Target, a Panacea domain-containing protein from Deinococcus: MTSYPFQFDQDAAIAAMLYIAERVQGVTKHKMSKILYFADKAHLERYGRFITGDQYVAMEHGPVPSTVLGLIDQVDDRKNQQQGLFGSPMADLIQVQYTDNRPVIRPKAKADLDALSDSDLMCLDEAIAEYGPVVNFKHLSDLSHDAAWNATERNQRMRIEAIASTFEDPDLVLEHLKDPTP

Starting binder, a 74-residue minibinder: MDEEERELANALVFFIRKNSKDKEKADELISKLREVVRTRDPDLAREVRRELREEFGNDASAISSGRYYGRLLE

The predicted pose of the binder on its target:
Amino acid sequence: MTSYPFQFDQDAAIAAMLYIAERVQGVTKHKMSKILYFADKAHLERYGRFITGDQYVAMEHGPVPSTVLGLIDQVDDRKNQQQGLFGSPMADLIQVQYTDNRPVIRPKAKADLDALSDSDLMCLDEAIAEYGPVVNFKHLSDLSHDAAWNATERNQRMRIEAIASTFEDPDLVLEHLKDPTP
Amino acid sequence: MDEEERELANALVFFIRKNSKDKEKADELISKLREVVRTRDPDLAREVRRELREEFGNDASAISSGRYYGRLLE
């Protein structure tokens, strides 16, 4: 596949972040990233698309949604305060608070469920239930070091083919992504 | 056509292929769905919606926010 098949869906991504933050008390940026990865991955396998449309990067502690992290960083005082100064819409939606030197995401608005399908919510609920209770940072990181992450050089973008290779029927997904509706 | 409606149509094609027990019926339904996308024929859209409900219950409608499913297959 010569190009990435998805466009980033900002409304869905923001809704998903808020949905997770509403349900996982004290969710860190790290745990948010992993819940999103597993929800997007499950949704791709079962329904043929990501929820967020994000590109995942194989970082040391697991896959991270690059565009979503950029949105979070707009309101993280320790990262990129200058971007979005005075005008960042993210400041009305989330707050980043450091607790024990870890960035915790707090929701400031309700998730817009009109931006999410029922299948999006099903995959988010499943990922929240499975990974939200995981308290150990290393354990969650290790769970996210799947075959797709291992097949990708550190700090490089994870190819959709690598992600699909973890699925029961990779070719069903990959052929679908190549076959646009007329 | 609206890009969101095109993405929904693609997701429905995938859903039909993944979940159908009869490949010939799946191919026929996909063909009708693609024709709905091309022509926006409302009678064909309703026929596709009816067949999706008969084959999959409400599971097919779960893959889209309600506004897009209705706009495509109403």

The site on the target combines a stretch from E45 to R49, a patch around D118 and S119, and the end of the chain, from L172 to P182. The binder's first helix presents N10, F14, F15 and K18 to this surface. Its second helix reaches target P182 through R34, and its fourth contributes A62 and I63. All structures and effects on binding described here are inferred by computation, not seen in experiments.

The first design carries F14Q and ranks lower than the start. Binder F14 lies against target E45, R46, Y47 and G48 on one side and L172, V173 and H176 on the other. With glutamine, the binder has no reliable predicted placement. A flexible, polar side chain is probably a poor substitute for a broad ring between these partly nonpolar surfaces.

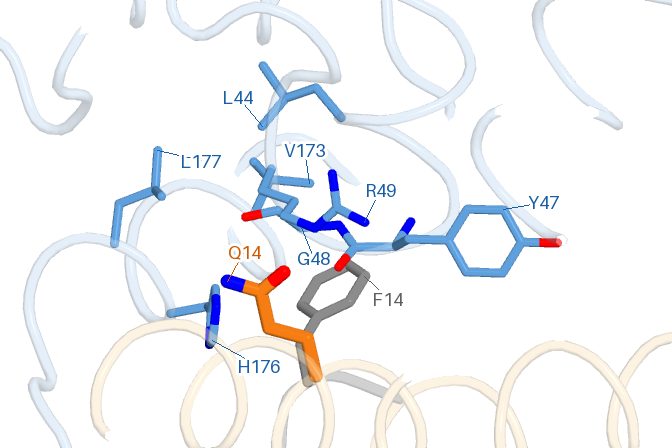
F14Q laid onto the earlier pose near target Y47, G48, V173 and H176, with the old side chain gray, the new one orange and target residues blue. Dashes in these pictures mark polar contacts in a single prediction; the text follows the consensus of the predictions, so the two can differ.

R6N, in the first helix, leaves the ranking about level. Neither arginine nor asparagine holds a steady contact here. Elsewhere, binder R67 meets target D114 while binder N10 stops resting on target T181, with little net effect. The start remains the best design so far.

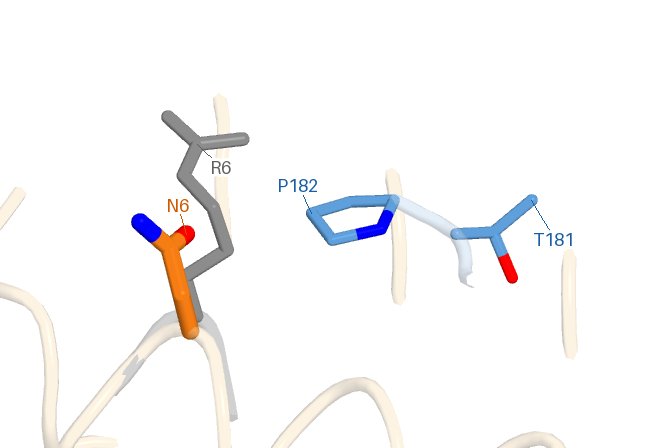
R6N with target T181 and P182.

With F14M, the design ranks lower. Methionine is hydrophobic, yet the ring's contacts around target Y47 and V173 again give way to an uncertain pose. This suggests that the position needs the flat, rigid shape of phenylalanine as well as its nonpolar character.

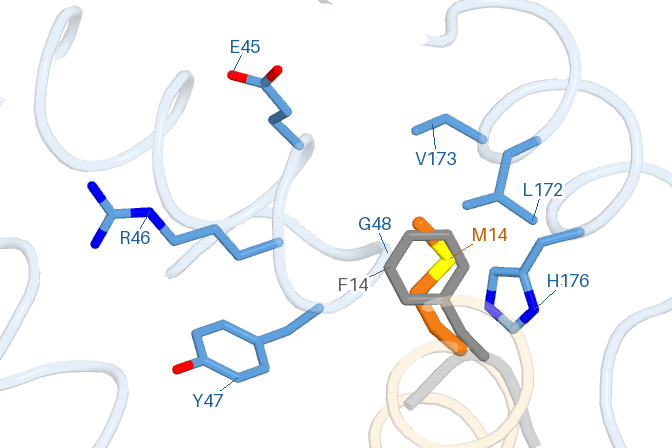
F14M among target E45, R46, Y47, G48, L172, V173 and H176.

A62K, in the fourth helix, ranks higher. Alanine hydrogen-bonds through its backbone to the backbones of target D118 and S119. Lysine keeps that pairing and, although a further bond to S119 goes, lays its side chain against D118. The added surface and a positive charge near an aspartate plausibly account for the gain. This becomes the best design so far.

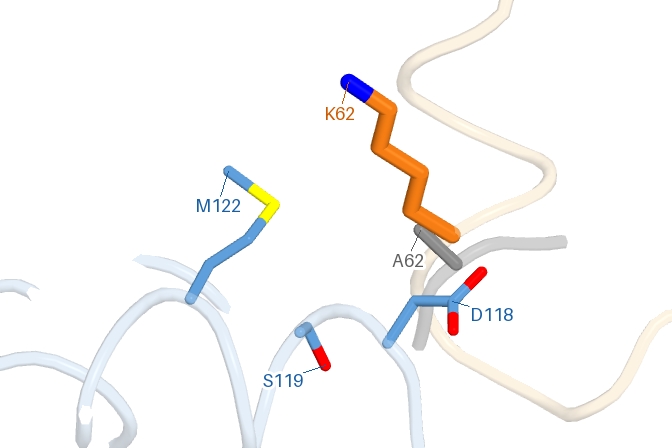
A62K beside target D118, S119 and M122.

The pair F15S/K18Q ranks far lower. Before the edits, binder F15 rests on target Y47, and binder K18 lies along target R46 and L172. Afterward, the complex cannot be modelled with confidence. Losing an aromatic partner for the tyrosine may matter, as may shortening the lysine, but this design cannot separate the two.

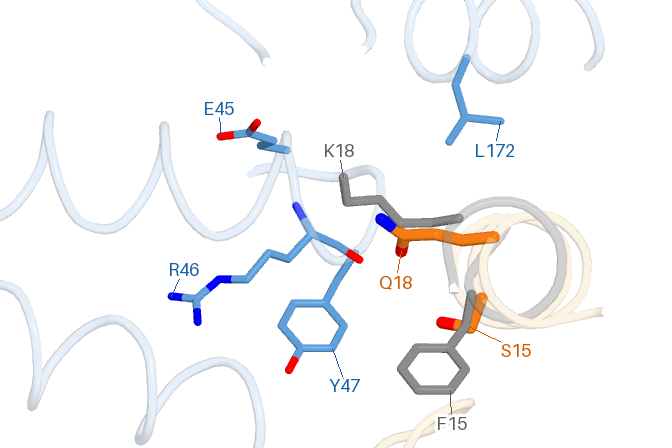
F15S/K18Q with target E45, R46, Y47 and L172.

F14R/K62A also ranks far lower, and its binding position is unclear. It puts a charge where the binder's ring meets target Y47, L172 and V173, and it removes the lysine's contact with target D118. Alanine at 62 is compatible with a defined pose in the starting design, so arginine at 14 is the likelier source of the uncertainty, though both edits may lower the rank.

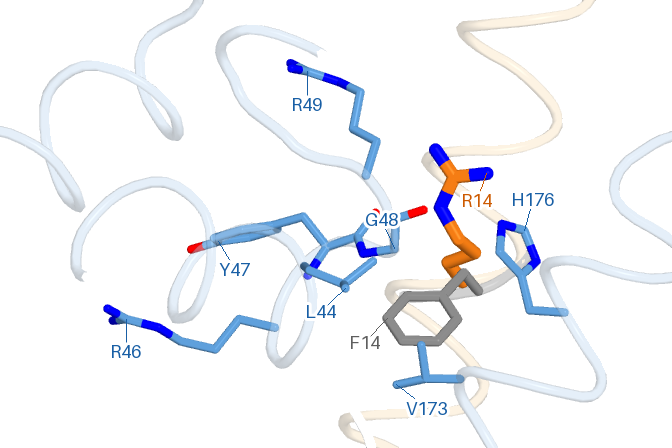
F14R laid onto the earlier pose, near target R46, Y47, G48, V173 and H176.

P42K makes no real difference to the ranking. This position in the binder's third helix stays clear of the target with either residue, which probably explains why such a different side chain is tolerated. The edit is not kept.

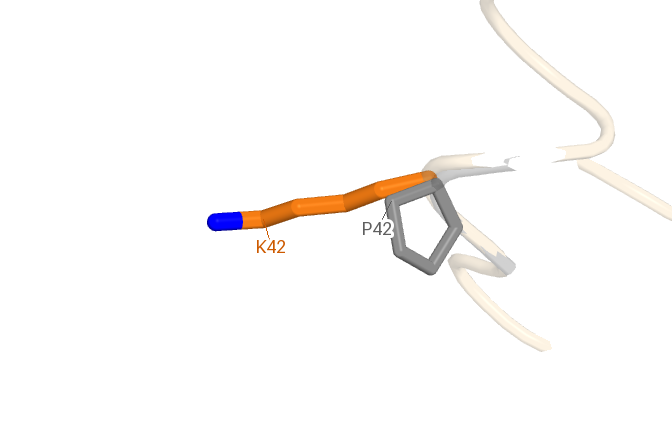
P42K, with the old binder laid onto the new pose and no target residue close enough to draw.

Combining R17D/K62I gives a design that ranks lower. Binder R17 only grazes target L172, while binder K62 sits against target D118 and pairs with the backbone there. The variant has no dependable pose. Both edits make the binder more negative opposite a site rich in acidic residues, a possible cause that cannot be assigned to either alone.

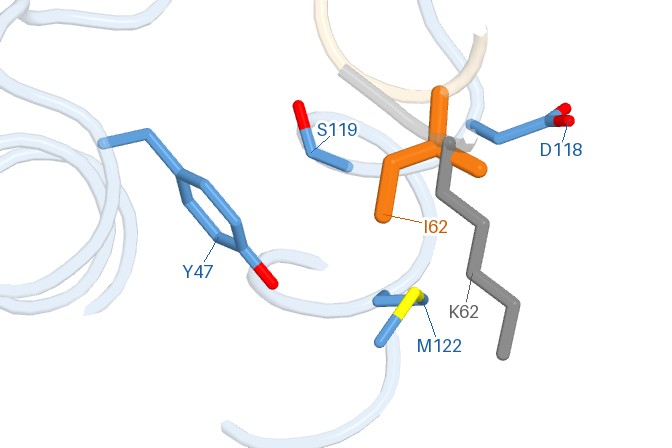
K62I with target Y47, D118, S119 and M122.

N10R ranks far higher. In the best design so far, binder N10 hydrogen-bonds to the backbone of target P180 and touches P180 and P182. Arginine instead bonds to the backbones of target H176 and D179, and lies along H176, P180, T181 and P182. Its length and its hydrogen-bond donors seem well suited to the exposed carbonyls of this tail. Binder R6 also settles against target P182, while binder K18 leaves target R46. N10R is carried forward with A62K.

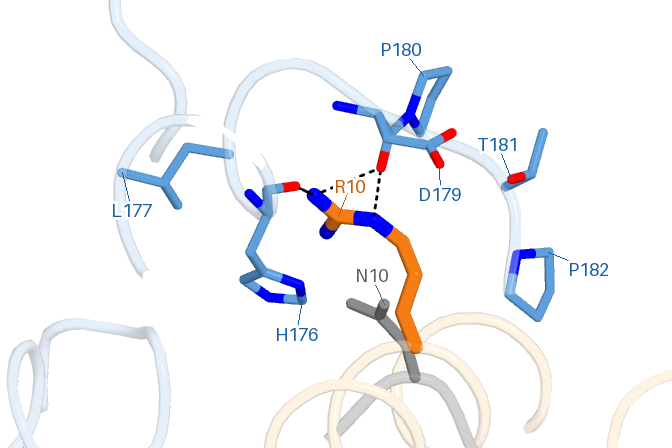
N10R beside target H176, D179, P180, T181 and P182.

Changing the same position again, R10P ranks far lower. Proline still touches target P180 and P182, but it cannot donate the hydrogen bonds that arginine makes, and it may distort the first helix. Binder R6 loses its contact with P182 too. New contacts from binder K62 to target M122 and from binder R67 to target D9 evidently do not compensate.

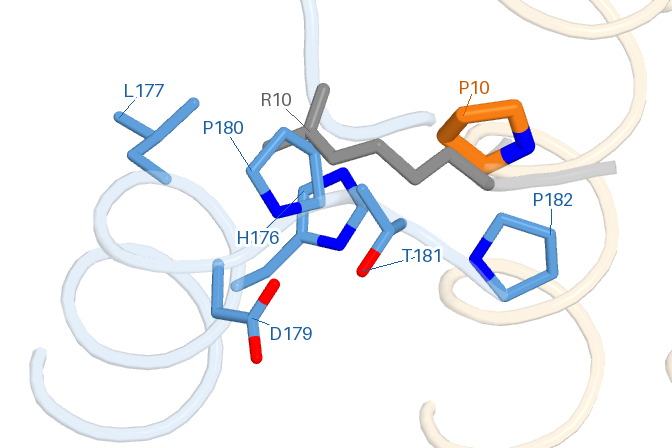
R10P with target H176, D179, P180, T181 and P182.

For F14S/S64E, the design ranks far lower and has no trustworthy placement. Serine is too small to span target Y47 and V173 as the ring does. At binder position 64, which only brushes target S117, glutamate brings a negative charge toward the patch around target D118. Either could hurt, though the result agrees with the earlier replacements of F14.

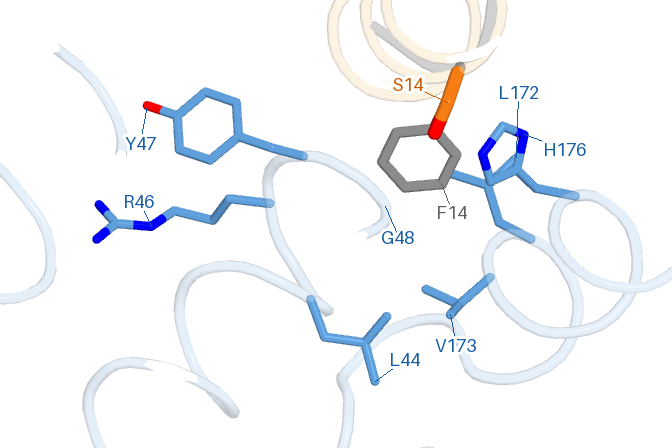
F14S laid onto the earlier pose, near target R46, Y47, G48, L172, V173 and H176.

V13I/N58E ranks lower. Isoleucine at binder position 13 touches target P182 just as valine does, and position 58 in the fourth helix makes no lasting contact before or after. Binder K18 even gains contacts with target E45 and R46. The contacts do not explain this decline.

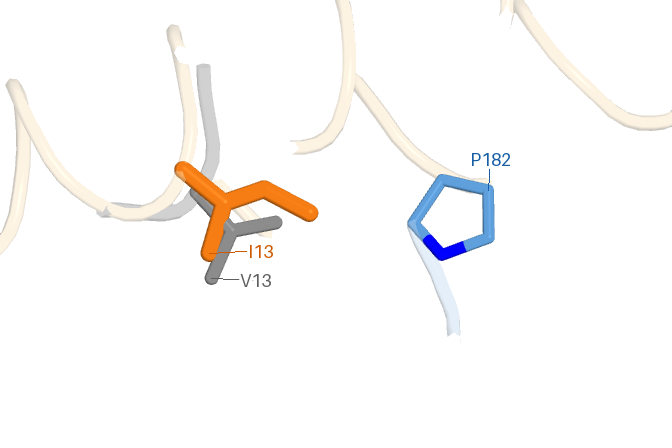
V13I next to target P182.

With R34V, in the second helix, the design ranks lower. Binder R34 rests on target P182 and hydrogen-bonds to its backbone, whereas valine only skims target T181. Binder R10 shifts from target H176 to bond with P182, and binder R6 loses its contact. Valine appears to lack both the reach and the donor group needed to hold the end of the target chain.

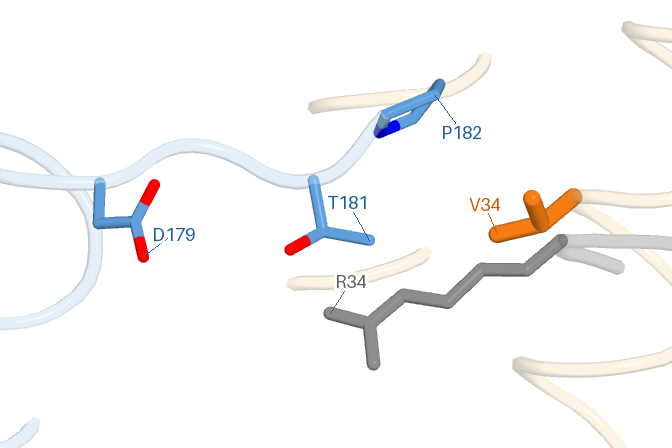
R34V near target D179, T181 and P182.

R17F ranks far lower. Phenylalanine turns the binder's marginal touch on target L172 into a full contact, and binder K18 regains target R46. However, binder R6 leaves target P182, and binder R10 no longer lies against target H176. The ring may disturb how the first helix sits, or the lost positive charge may matter. An added hydrophobic contact need not improve the whole interface.

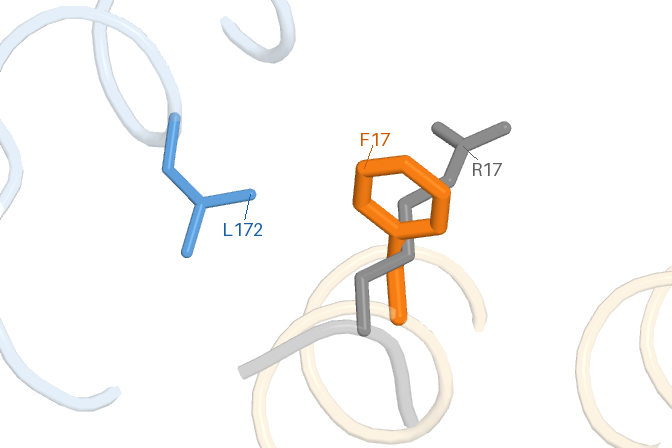
R17F beside target L172.

The design with A11T/R34Q ranks higher. Threonine at binder position 11 reaches target Y47, with which alanine has no steady contact. Glutamine at 34 preserves arginine's hydrogen bond and contact with target P182, which suggests that a long donor can serve here without a charge. Binder E7 forms a salt bridge with target R49 and binder K18 returns to target R46, while binder R10 lets go of target H176 and binder R6 of P182. Neither edit is tested alone, so the credit stays with the pair, and both join the best design so far.

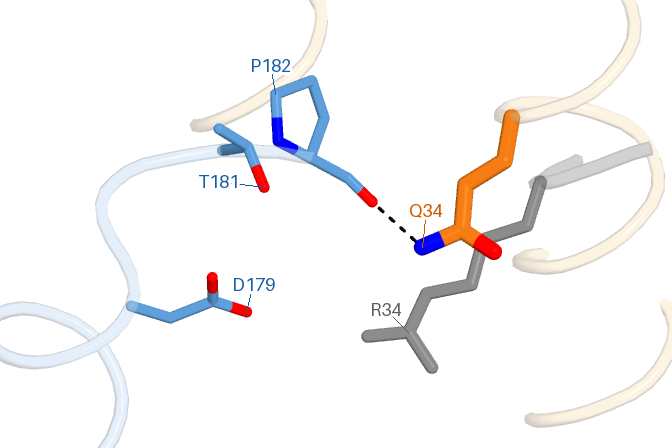
R34Q with target D179, T181 and P182.

R67P, in a loop after the fourth helix, ranks lower. Binder R67 forms a salt bridge with target D9, touches target A115 and pairs its backbone with that of target D114. Proline, which has neither a charge nor a backbone NH, keeps none of these. Binder S65 picks up target L116 and S117, but binder E7 and T11 lose target R49 and Y47, so the effect seems to spread beyond the loop.

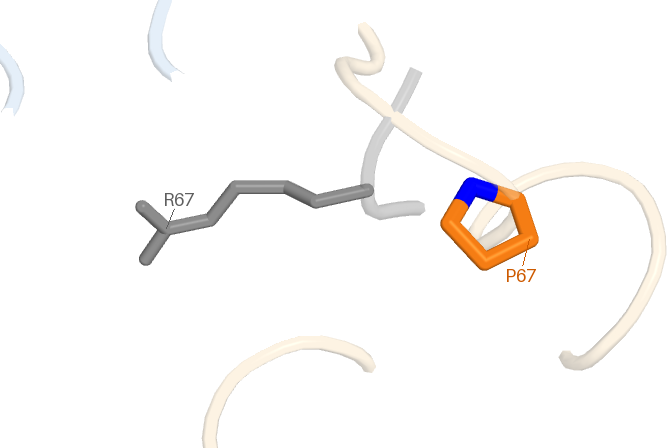
R67P, with the old binder laid onto the new pose and no target residue near enough to show.

The best design overall carries N10R/A11T/R34Q/A62K. It ranks far higher than the start, and its interface is predicted with confidence.

Its sequence: MDEEERELARTLVFFIRKNSKDKEKADELISKLQEVVRTRDPDLAREVRRELREEFGNDASKISSGRYYGRLLE

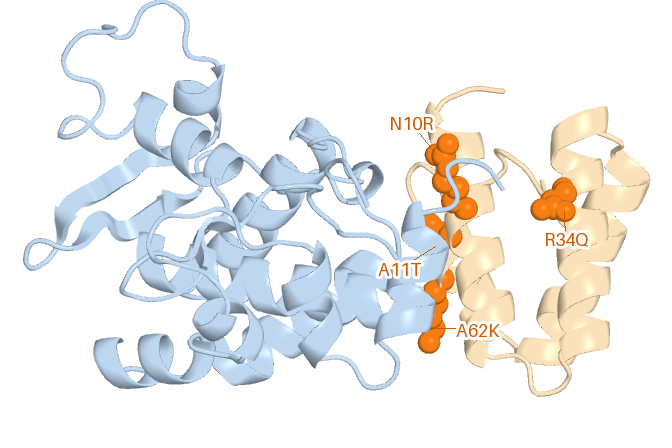
The whole final complex, with the target pale blue, the binder pale orange and the side chains that differ from the start as orange spheres.

For this target, the predictions favor phenylalanine at binder position 14, between the target's R46 to G48 stretch and its L172, V173 and H176. Around it, binder T11, F15 and I63 surround target Y47, binder K18 lies along target R46 and L172, and binder E7 pairs with target R49, although these are not tested singly. Toward the target's tail, the predictions favor long hydrogen-bond donors: glutamine or arginine at 34, and arginine at 10, which brings the largest gain even though its contacts do not persist in the final model. On the acidic side, they favor lysine at 62 against target D118 and arginine at 67 against target D9, each also pairing with the target's backbone.

The predictions disfavor replacing F14, even with methionine, and placing proline at 10 or 67, valine at 34 or phenylalanine at 17. Every design that adds an acidic residue also ranks lower, though always alongside another edit. The single edits at binder positions 6 and 42, made where there is no steady contact, bring no predicted benefit.